# Binder design exercises on an OmpA family protein

The target is an OmpA family protein from Bacteroidota, shown here as a sequence that may be one domain of it. The binder is a 75-residue minibinder. All the structures and binding effects below come from a structure prediction model; none was measured at the bench.

Target sequence: MAKRIFESGSAAILPASVPELKKALLTLKNNVNMGMEIRGHTDDVGTEKYNLALSEARAKAVYDYLVSGGIEPSRLSYTGMGETQPIADNNTPEGRKQNRRTEFKVIAN

Starting binder sequence: QSPPPGEGPLDPAIARYLLNQYKASRSPKERRELVAAVEDGLRRALAFYRASGSEESRRAFEKHRAVARELRALI

This is the structural model for those sequences.
């Protein structure tokens, strides 16, 4: 999932990201045996501990959104990965933007 | 001024979360890491405020500073 879900530096879900979150919610509702892990990621700016907390709070915010939408908590988990799993070059602004991402991983079906 | 390369303005709720983890931790190493993380958040909030000058960024900086002061009082 490449689109920014959160306000910069925050776990507050952007209103513009709600349609994408609704798609994830519908997918889960349409596949009742599907489990999903929500993984939060940051770029490498700042300390590892801060970035772990930020990524976990972001993953939790998505988790809470899905639960509030009716998904049983036992079907979901969330993990903050901090800066440990880069997919692009942290030395460029473009790479850092790509690393600032939330991933949805199917874990059961 | 150029914005800092990281994210901003930083949500002071993250700083509050880190402070609560400090209070719950019994590990001196973890406590030192949490202190550094709160100080990092404050430094980045200040840098973002200096770059943007917005009221939102000023308020974020002030809230981070308040959390850092609470933490320093516990050390």

In the modelled starting complex, the binder faces one target helix, mainly K49, Y50, A53 and L54, and the loops around G9 and V45 to T47. Three parts of the binder meet this surface. Its N-terminal loop runs past target G9 and S10, where binder E7 also forms a salt bridge with target R58. Helix 1 lays I14, Y17 and L18 against Y50, A53 and L54. Helix 2 brings L34 and A37 to K49, E30 into a salt bridge with K49, and D40 and R44 to the V45 to T47 loop.

Each variant below is compared with the parent sequence, the best design so far.

## E7W/A37W

What happens when tryptophan replaces both a charged loop residue, E7, and a small helix 2 residue, A37?

The variant scores far below the parent sequence, which stays in place. E7 had bonded to the backbone of target G9 and paired with R58, while A37 packed against K49 and Y50. With both mutations the model finds no dependable placement, so no new contacts can be read. One likely problem is bulk: tryptophan is far larger than the alanine it replaces at 37.

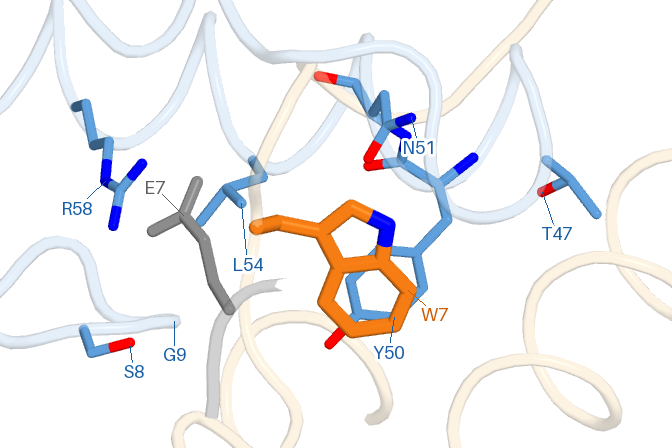
Close-up of E7W laid onto the earlier pose, with the old side chain gray, the new one orange, and target residues including G9 and R58 blue. The close-ups each come from a single predicted structure, whose polar contacts are dashed; the discussion ignores those that don't recur across predictions.

## E7Q/R44I

Can E7 lose its charge but stay polar, while R44 on helix 2 becomes greasy isoleucine?

This pair is expected to reduce affinity greatly, and the parent sequence is kept. R44 had hydrogen-bonded to the backbone of target V45 and packed on G46; E7 had its links to G9 and R58. The binding pose becomes unreliable. Isoleucine's side chain cannot hydrogen-bond, which may account for part of the loss, though the two mutations are not separated.

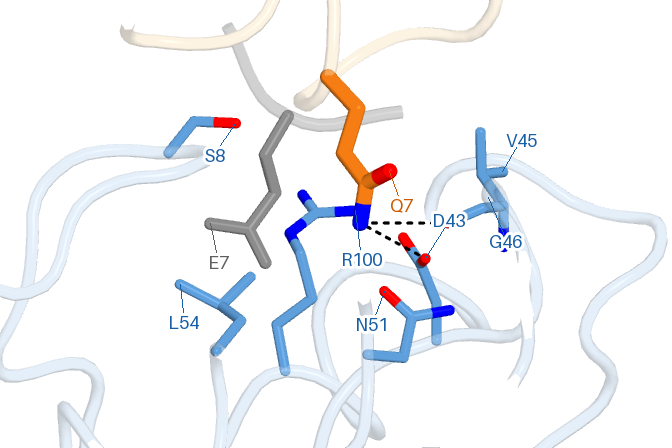
Close-up of E7Q, with target residues including S8, V45, G46 and R100.

## I14S/L18A

Helix 1 carries I14 and L18 one turn apart. How much does trimming both matter?

A great deal: the variant falls far behind in the prediction, and the parent sequence stands. I14 had packed on target Y50 and L54, and L18 on Y50 and A53. Serine is small and polar, and alanine is much smaller than leucine, so the likely cost is lost nonpolar surface. The model no longer commits to a pose.

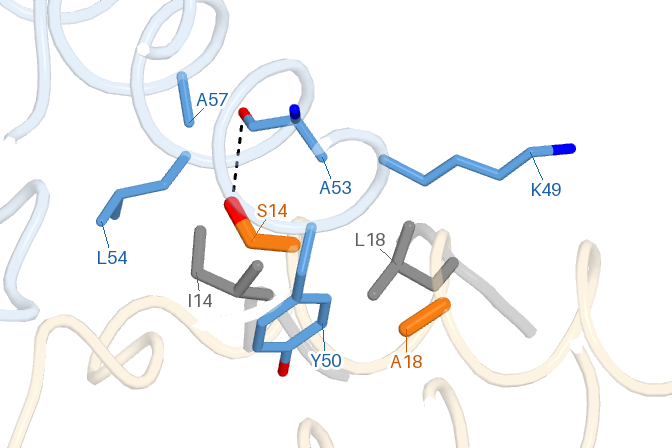
Close-up of I14S and L18A, with target residues K49, Y50, A53, L54 and A57.

## I14M/Y17I

Suppose helix 1 stays nonpolar, but methionine replaces I14 and isoleucine replaces the aromatic Y17?

The predicted loss is again large, and neither mutation is kept. I14 had met Y50 and L54, while Y17 packed on A53. Staying hydrophobic is evidently not sufficient for this pair. Perhaps side-chain shape matters here, since methionine is longer and more flexible than isoleucine, but no trustworthy pose exists to test that.

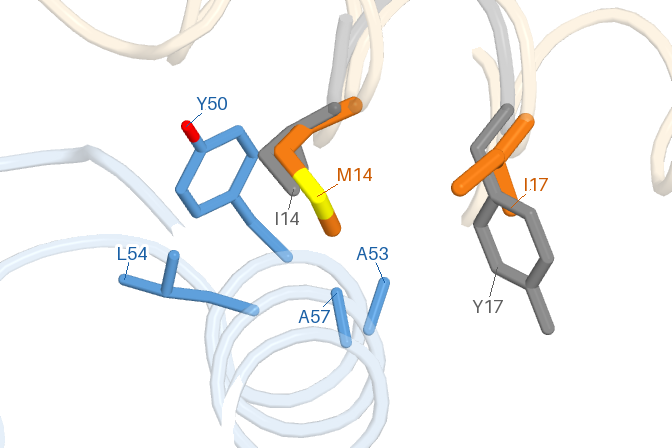
Close-up of I14M and Y17I, with target residues Y50, A53, L54 and A57.

## D11N/I14Y

D11 lies in the loop just before helix 1. What if it loses its charge while I14 becomes tyrosine?

The variant scores far below the parent sequence, which remains unchanged. D11 had hydrogen-bonded to target S10 and, backbone to backbone, to G9; I14 had packed on Y50 and L54. Tyrosine is bulkier and more polar than isoleucine, a plausible difficulty against a nonpolar patch. The prediction gives no settled arrangement that would divide the blame.

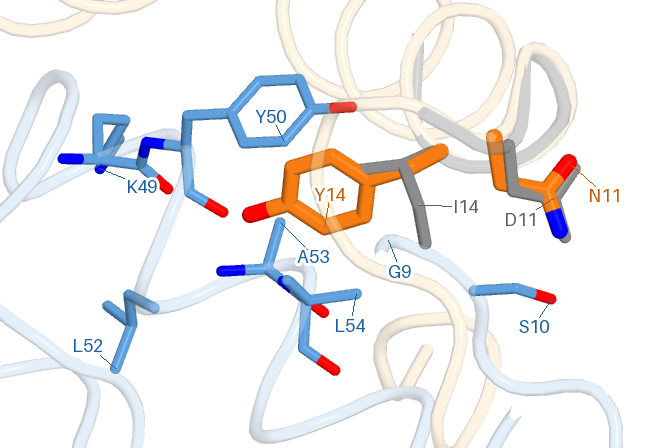
Close-up of D11N and I14Y laid onto the earlier pose, with target residues including S10, Y50 and L54.

## L34V/G41K

On helix 2, L34 can be shortened to valine and G41 given a long, charged lysine. Does the helix tolerate both?

It does not, according to the model: binding is predicted to diminish strongly, and the mutations are dropped. L34 had packed on target K49, and G41 made only slight contact with Y50. Valine offers less surface than leucine, and lysine adds bulk and positive charge where there was no side chain. Either could contribute to the loss of a clear pose.

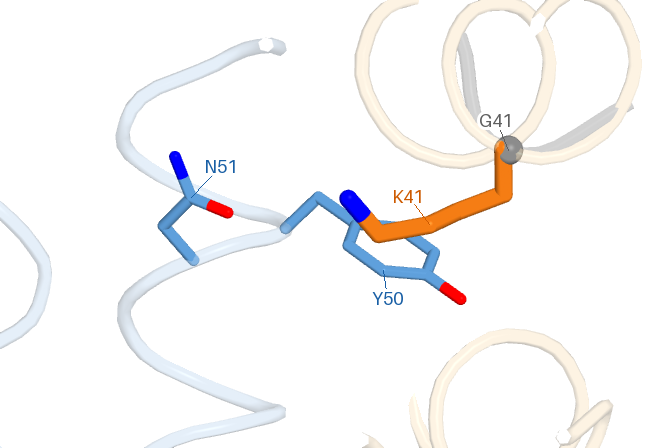
Close-up of G41K laid onto the earlier pose, with target residues Y50 and N51.

## E7M/L34F

What if E7 becomes uncharged methionine and L34 becomes the larger, aromatic phenylalanine?

This variant comes out ahead in the prediction, so M7 and F34 join the parent sequence. The binder shifts. M7 keeps none of E7's steady contacts, and nearby loop contacts from G8, L10 and D11 are lost too. F34 still packs on K49, now joined by E33, while D40 and R44 reach Y50. A broader aromatic surface at 34 may help, but the pair does not show which mutation matters.

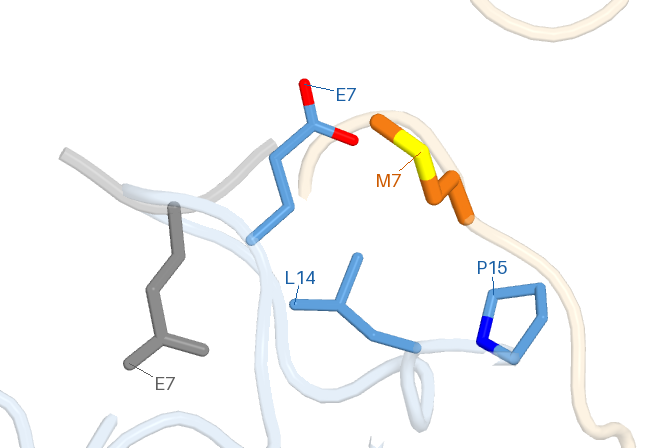
Close-up of E7M, with the old binder laid onto the new pose and target residues E7, L14 and P15.

## G8N/A37T

Both G8 in the loop and A37 on helix 2 are small. Can they become asparagine and threonine?

The predicted loss is large, and the parent sequence stays. G8 had only grazed target S10, whereas A37 packed on K49 and Y50. Threonine is bulkier and more polar than alanine, which may suit that contact poorly. With no confident placement for the variant, asparagine's share is unknown.

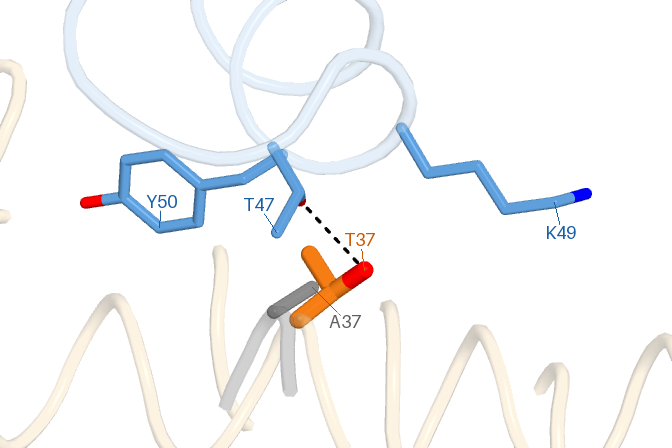
Close-up of A37T, with target residues T47, K49 and Y50.

## E33W/G41L

How does helix 2 respond when acidic E33 becomes tryptophan and G41 becomes leucine?

The variant scores far below its parent, and neither mutation is adopted. E33 had packed on target K49, and G41 had touched Y50 lightly. Tryptophan removes a negative charge beside a positive lysine, a reasonable suspect. Leucine's added bulk is another, and the uncertain pose leaves the two entangled.

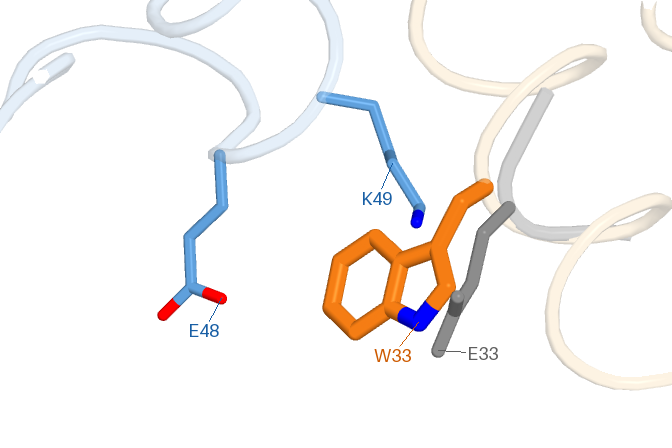
Close-up of E33W laid onto the earlier pose, with target residues E48 and K49.

## L10V/R44Y

Can loop residue L10 shrink to valine while R44 becomes aromatic tyrosine?

This combination is expected to reduce affinity severely, so the parent sequence is retained. L10 had made only faint contact with target G9. R44 was busier, hydrogen-bonding to N51 and to the backbone of V45 while packing on Y50. Tyrosine lacks arginine's positive charge and may not replace those links. The model offers no firm pose for checking.

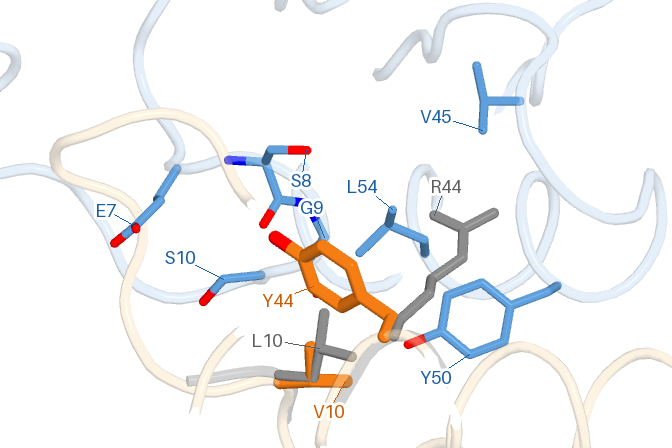
Close-up of L10V and R44Y laid onto the earlier pose, with target residues including G9, V45 and Y50.

## L10P/A36E

Now L10 becomes rigid proline, and A36 on helix 2 becomes glutamate. What changes?

The variant scores above the parent sequence, and P10 and E36 are carried forward. Yet the contacts hardly move: P10 lightly touches G9 and Y50, and E36 brushes T47 much as A36 did. Those contacts do not explain the gain. Proline may help by stiffening the loop, but that is only an inference, and glutamate could equally be responsible.

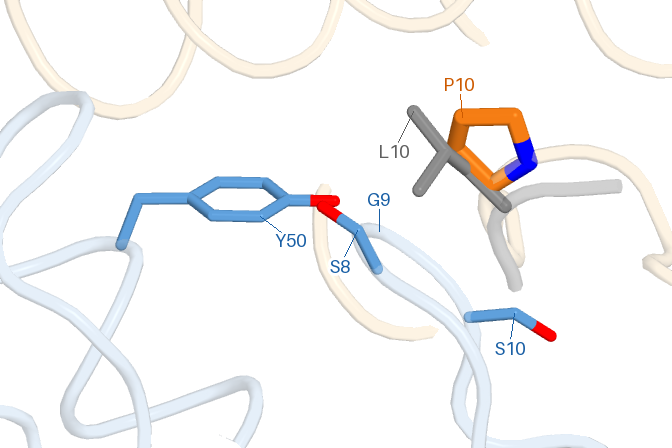
Close-up of L10P, with target residues S8, G9, S10 and Y50.

## F34R/R44V

What if positive charge arrives at position 34 and leaves position 44?

Binding is predicted to diminish sharply, and the parent sequence is unchanged. F34 had packed on target K49, and R44 had bonded to N51 and the V45 backbone. Arginine at 34 would place like charge near K49, while valine at 44 has no hydrogen-bonding side chain. Both are plausible faults, and the unsettled pose cannot rank them.

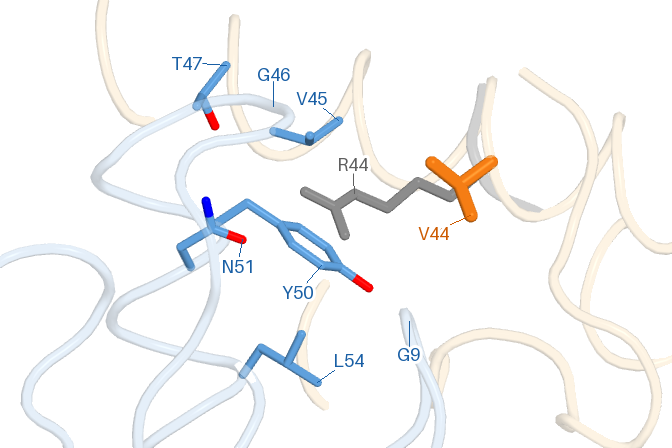
Close-up of R44V laid onto the earlier pose, with target residues including V45, Y50 and N51.

## G41A/S52A

Alanine can replace both G41 and S52 on helix 2. What does a single methyl group do at each place?

The pair is predicted to boost binding, and both alanines enter the parent sequence. A41 now packs on target Y50, where glycine made only slight contact; residue 52 has no steady target contact before or after. The small nonpolar addition at 41 is the likelier source of the gain, although S52A is not ruled out. The gain comes despite the loss of E30's salt bridge with K49.

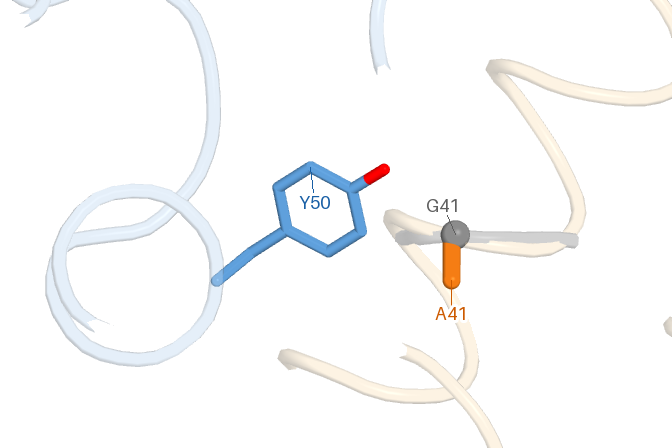
Close-up of G41A, with target residue Y50.

## D11H/D40Y

Two aspartates lose their negative charge here, D11 in the loop and D40 on helix 2. Is either charge needed?

The variant comes out behind in the prediction, so both aspartates stay. Residue 11 makes no steady contact either way. D40 had hydrogen-bonded to target T47, including its backbone; Y40 still packs on G46, T47 and Y50 but loses those bonds. The pose shifts, and R44 trades its bonds to V45 and N51 for one to Y50. Lost polar contacts probably outweigh the extra aromatic surface.

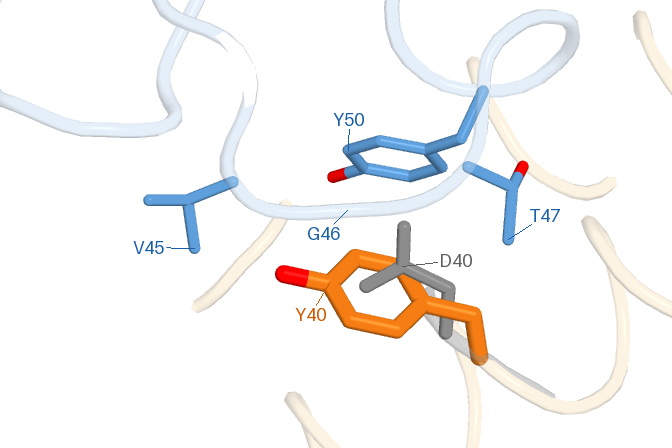
Close-up of D40Y, with target residues V45, G46, T47 and Y50.

## P4V/P10L

Does the loop need its prolines at positions 4 and 10, or will valine and leucine do?

The predicted result is worse, and the prolines remain. Residue 4 has no steady contact in either version, while P10's light touch on G9 and Y50 disappears. The binder also shifts. Losing proline's rigidity may matter, but such sparse contacts explain little.

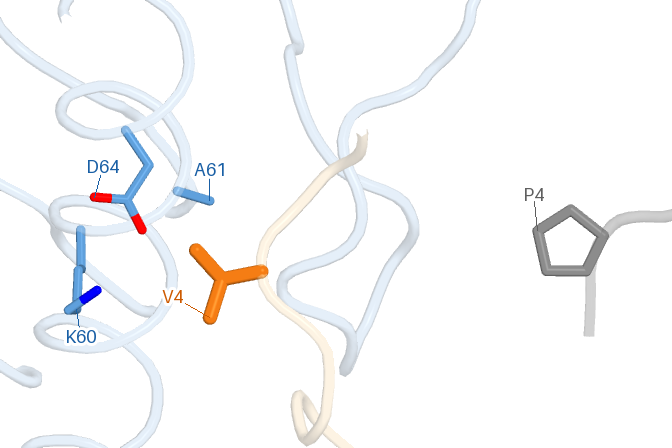
Close-up of P4V, with the old binder laid onto the new pose and target residues K60, A61 and D64.

## P5Q/P10E

What if the loop turns more polar instead, with glutamine at 5 and glutamate at 10?

This variant also scores below the parent sequence, which is kept. Residue 5 touches nothing steadily before or after, and E10 gives up P10's slight contact with G9 and Y50 as the pose moves. Greater loop flexibility is again a possible reason, not one the contacts establish.

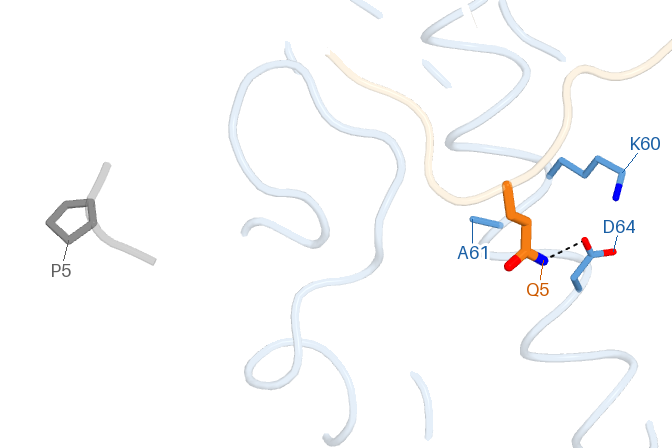
Close-up of P5Q, with the old binder laid onto the new pose and target residues K60, A61 and D64.

## P5S/I14M

With serine at position 5, how does methionine fare at 14 in this parent?

It is expected to reduce affinity, and neither mutation is retained. S5 gains no steady contact. M14 keeps Y50 and L54 and adds A53, but loses A57, while L18 loses its own packing on A53. Methionine's greater flexibility may make it a poorer fit, though P5S could also contribute.

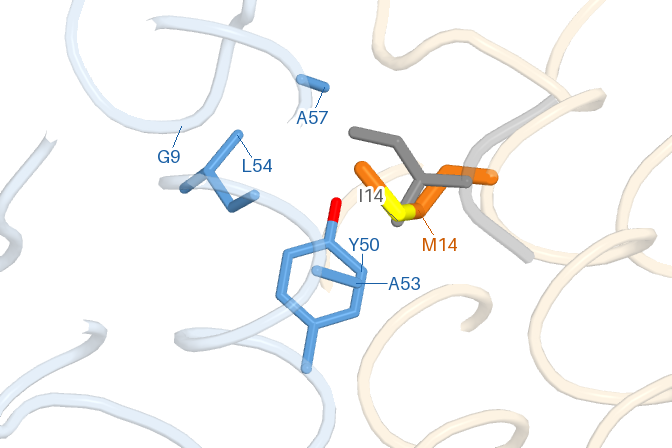
Close-up of I14M, with target residues G9, Y50, A53, L54 and A57.

## I14Y/A41G

Here tyrosine takes position 14 on helix 1, and A41 on helix 2 returns to glycine. What follows?

A large predicted loss follows, leaving the parent sequence as it was. I14 had packed on Y50, L54 and A57, and A41 on Y50. Glycine removes a nonpolar contact, while tyrosine brings bulk and polarity. The model cannot place this variant confidently, so their shares remain unknown.

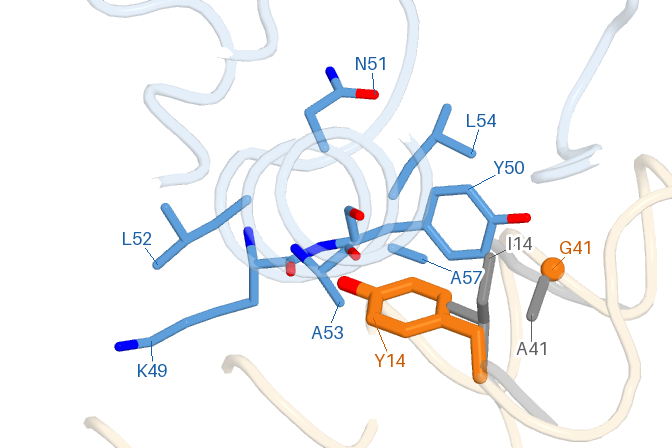
Close-up of I14Y and A41G laid onto the earlier pose, with target residues including Y50, L54 and A57.

## D11Q/A37S

Finally, D11 becomes neutral glutamine, and A37 becomes serine, nearly the same size but polar. Is that closer match enough?

The variant falls far behind in the prediction, and the parent sequence holds. Q11 just reaches G9. S37 gains a hydrogen bond to T47 but gives up packing on K49 and Y50, the pose shifts, and L18 loses A53. A polar group may suit this spot less well than a plain methyl, although D11Q is not excluded.

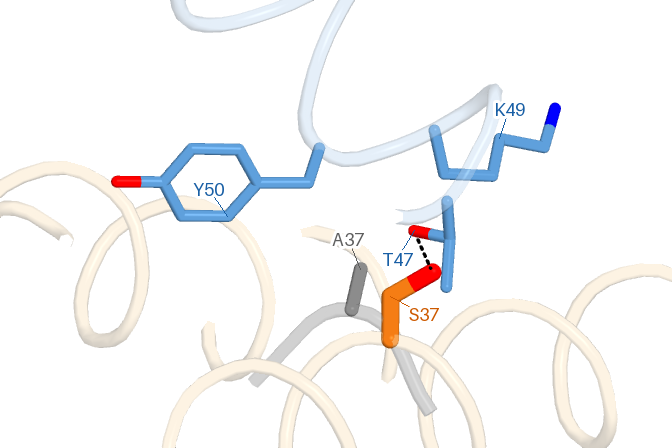
Close-up of A37S, with target residues T47, K49 and Y50.

## The best design

The overall best is the parent sequence carrying E7M, L34F, L10P, A36E, G41A and S52A. It is predicted to bind far better than the starting design, with a confident modelled interface.

Final binder sequence: QSPPPGMGPPDPAIARYLLNQYKASRSPKERREFVEAVEDALRRALAFYRAAGSEESRRAFEKHRAVARELRALI

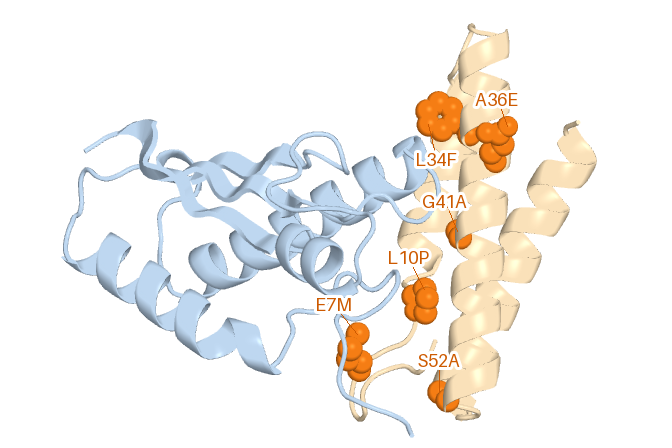
The whole final complex, with the target pale blue, the binder pale orange, and side chains that differ from the start as orange spheres.

## What this target wants from a binder

The predictions favor a nonpolar helix 1 face against Y50, A53, L54 and A57. Isoleucine is the best residue tried at 14: serine, methionine and tyrosine all fall behind, though always beside another mutation. Y17 and L18 are worth keeping, on thinner evidence.

On helix 2, small and nonpolar looks best where the helix meets K49 and Y50. Alanine at 37 outscores tryptophan, threonine and serine, and alanine at 41 belongs to a winning pair, while variants with lysine, leucine or a return to glycine there do badly. Position 34 favors phenylalanine against K49; avoid positive charge there. E33 also seems worth keeping beside that lysine.

The V45 to T47 loop calls for polar partners. R44 looks important, since variants with isoleucine, tyrosine or valine all score far lower, and D40 appears more useful than tyrosine.

The N-terminal loop is less clear. Proline at 10 and methionine at 7 arrive in winning pairs, but their contacts explain little, and tryptophan or glutamine at 7 appears only in losing ones. Because every variant joins two mutations, these are preferences to test singly, not settled rules.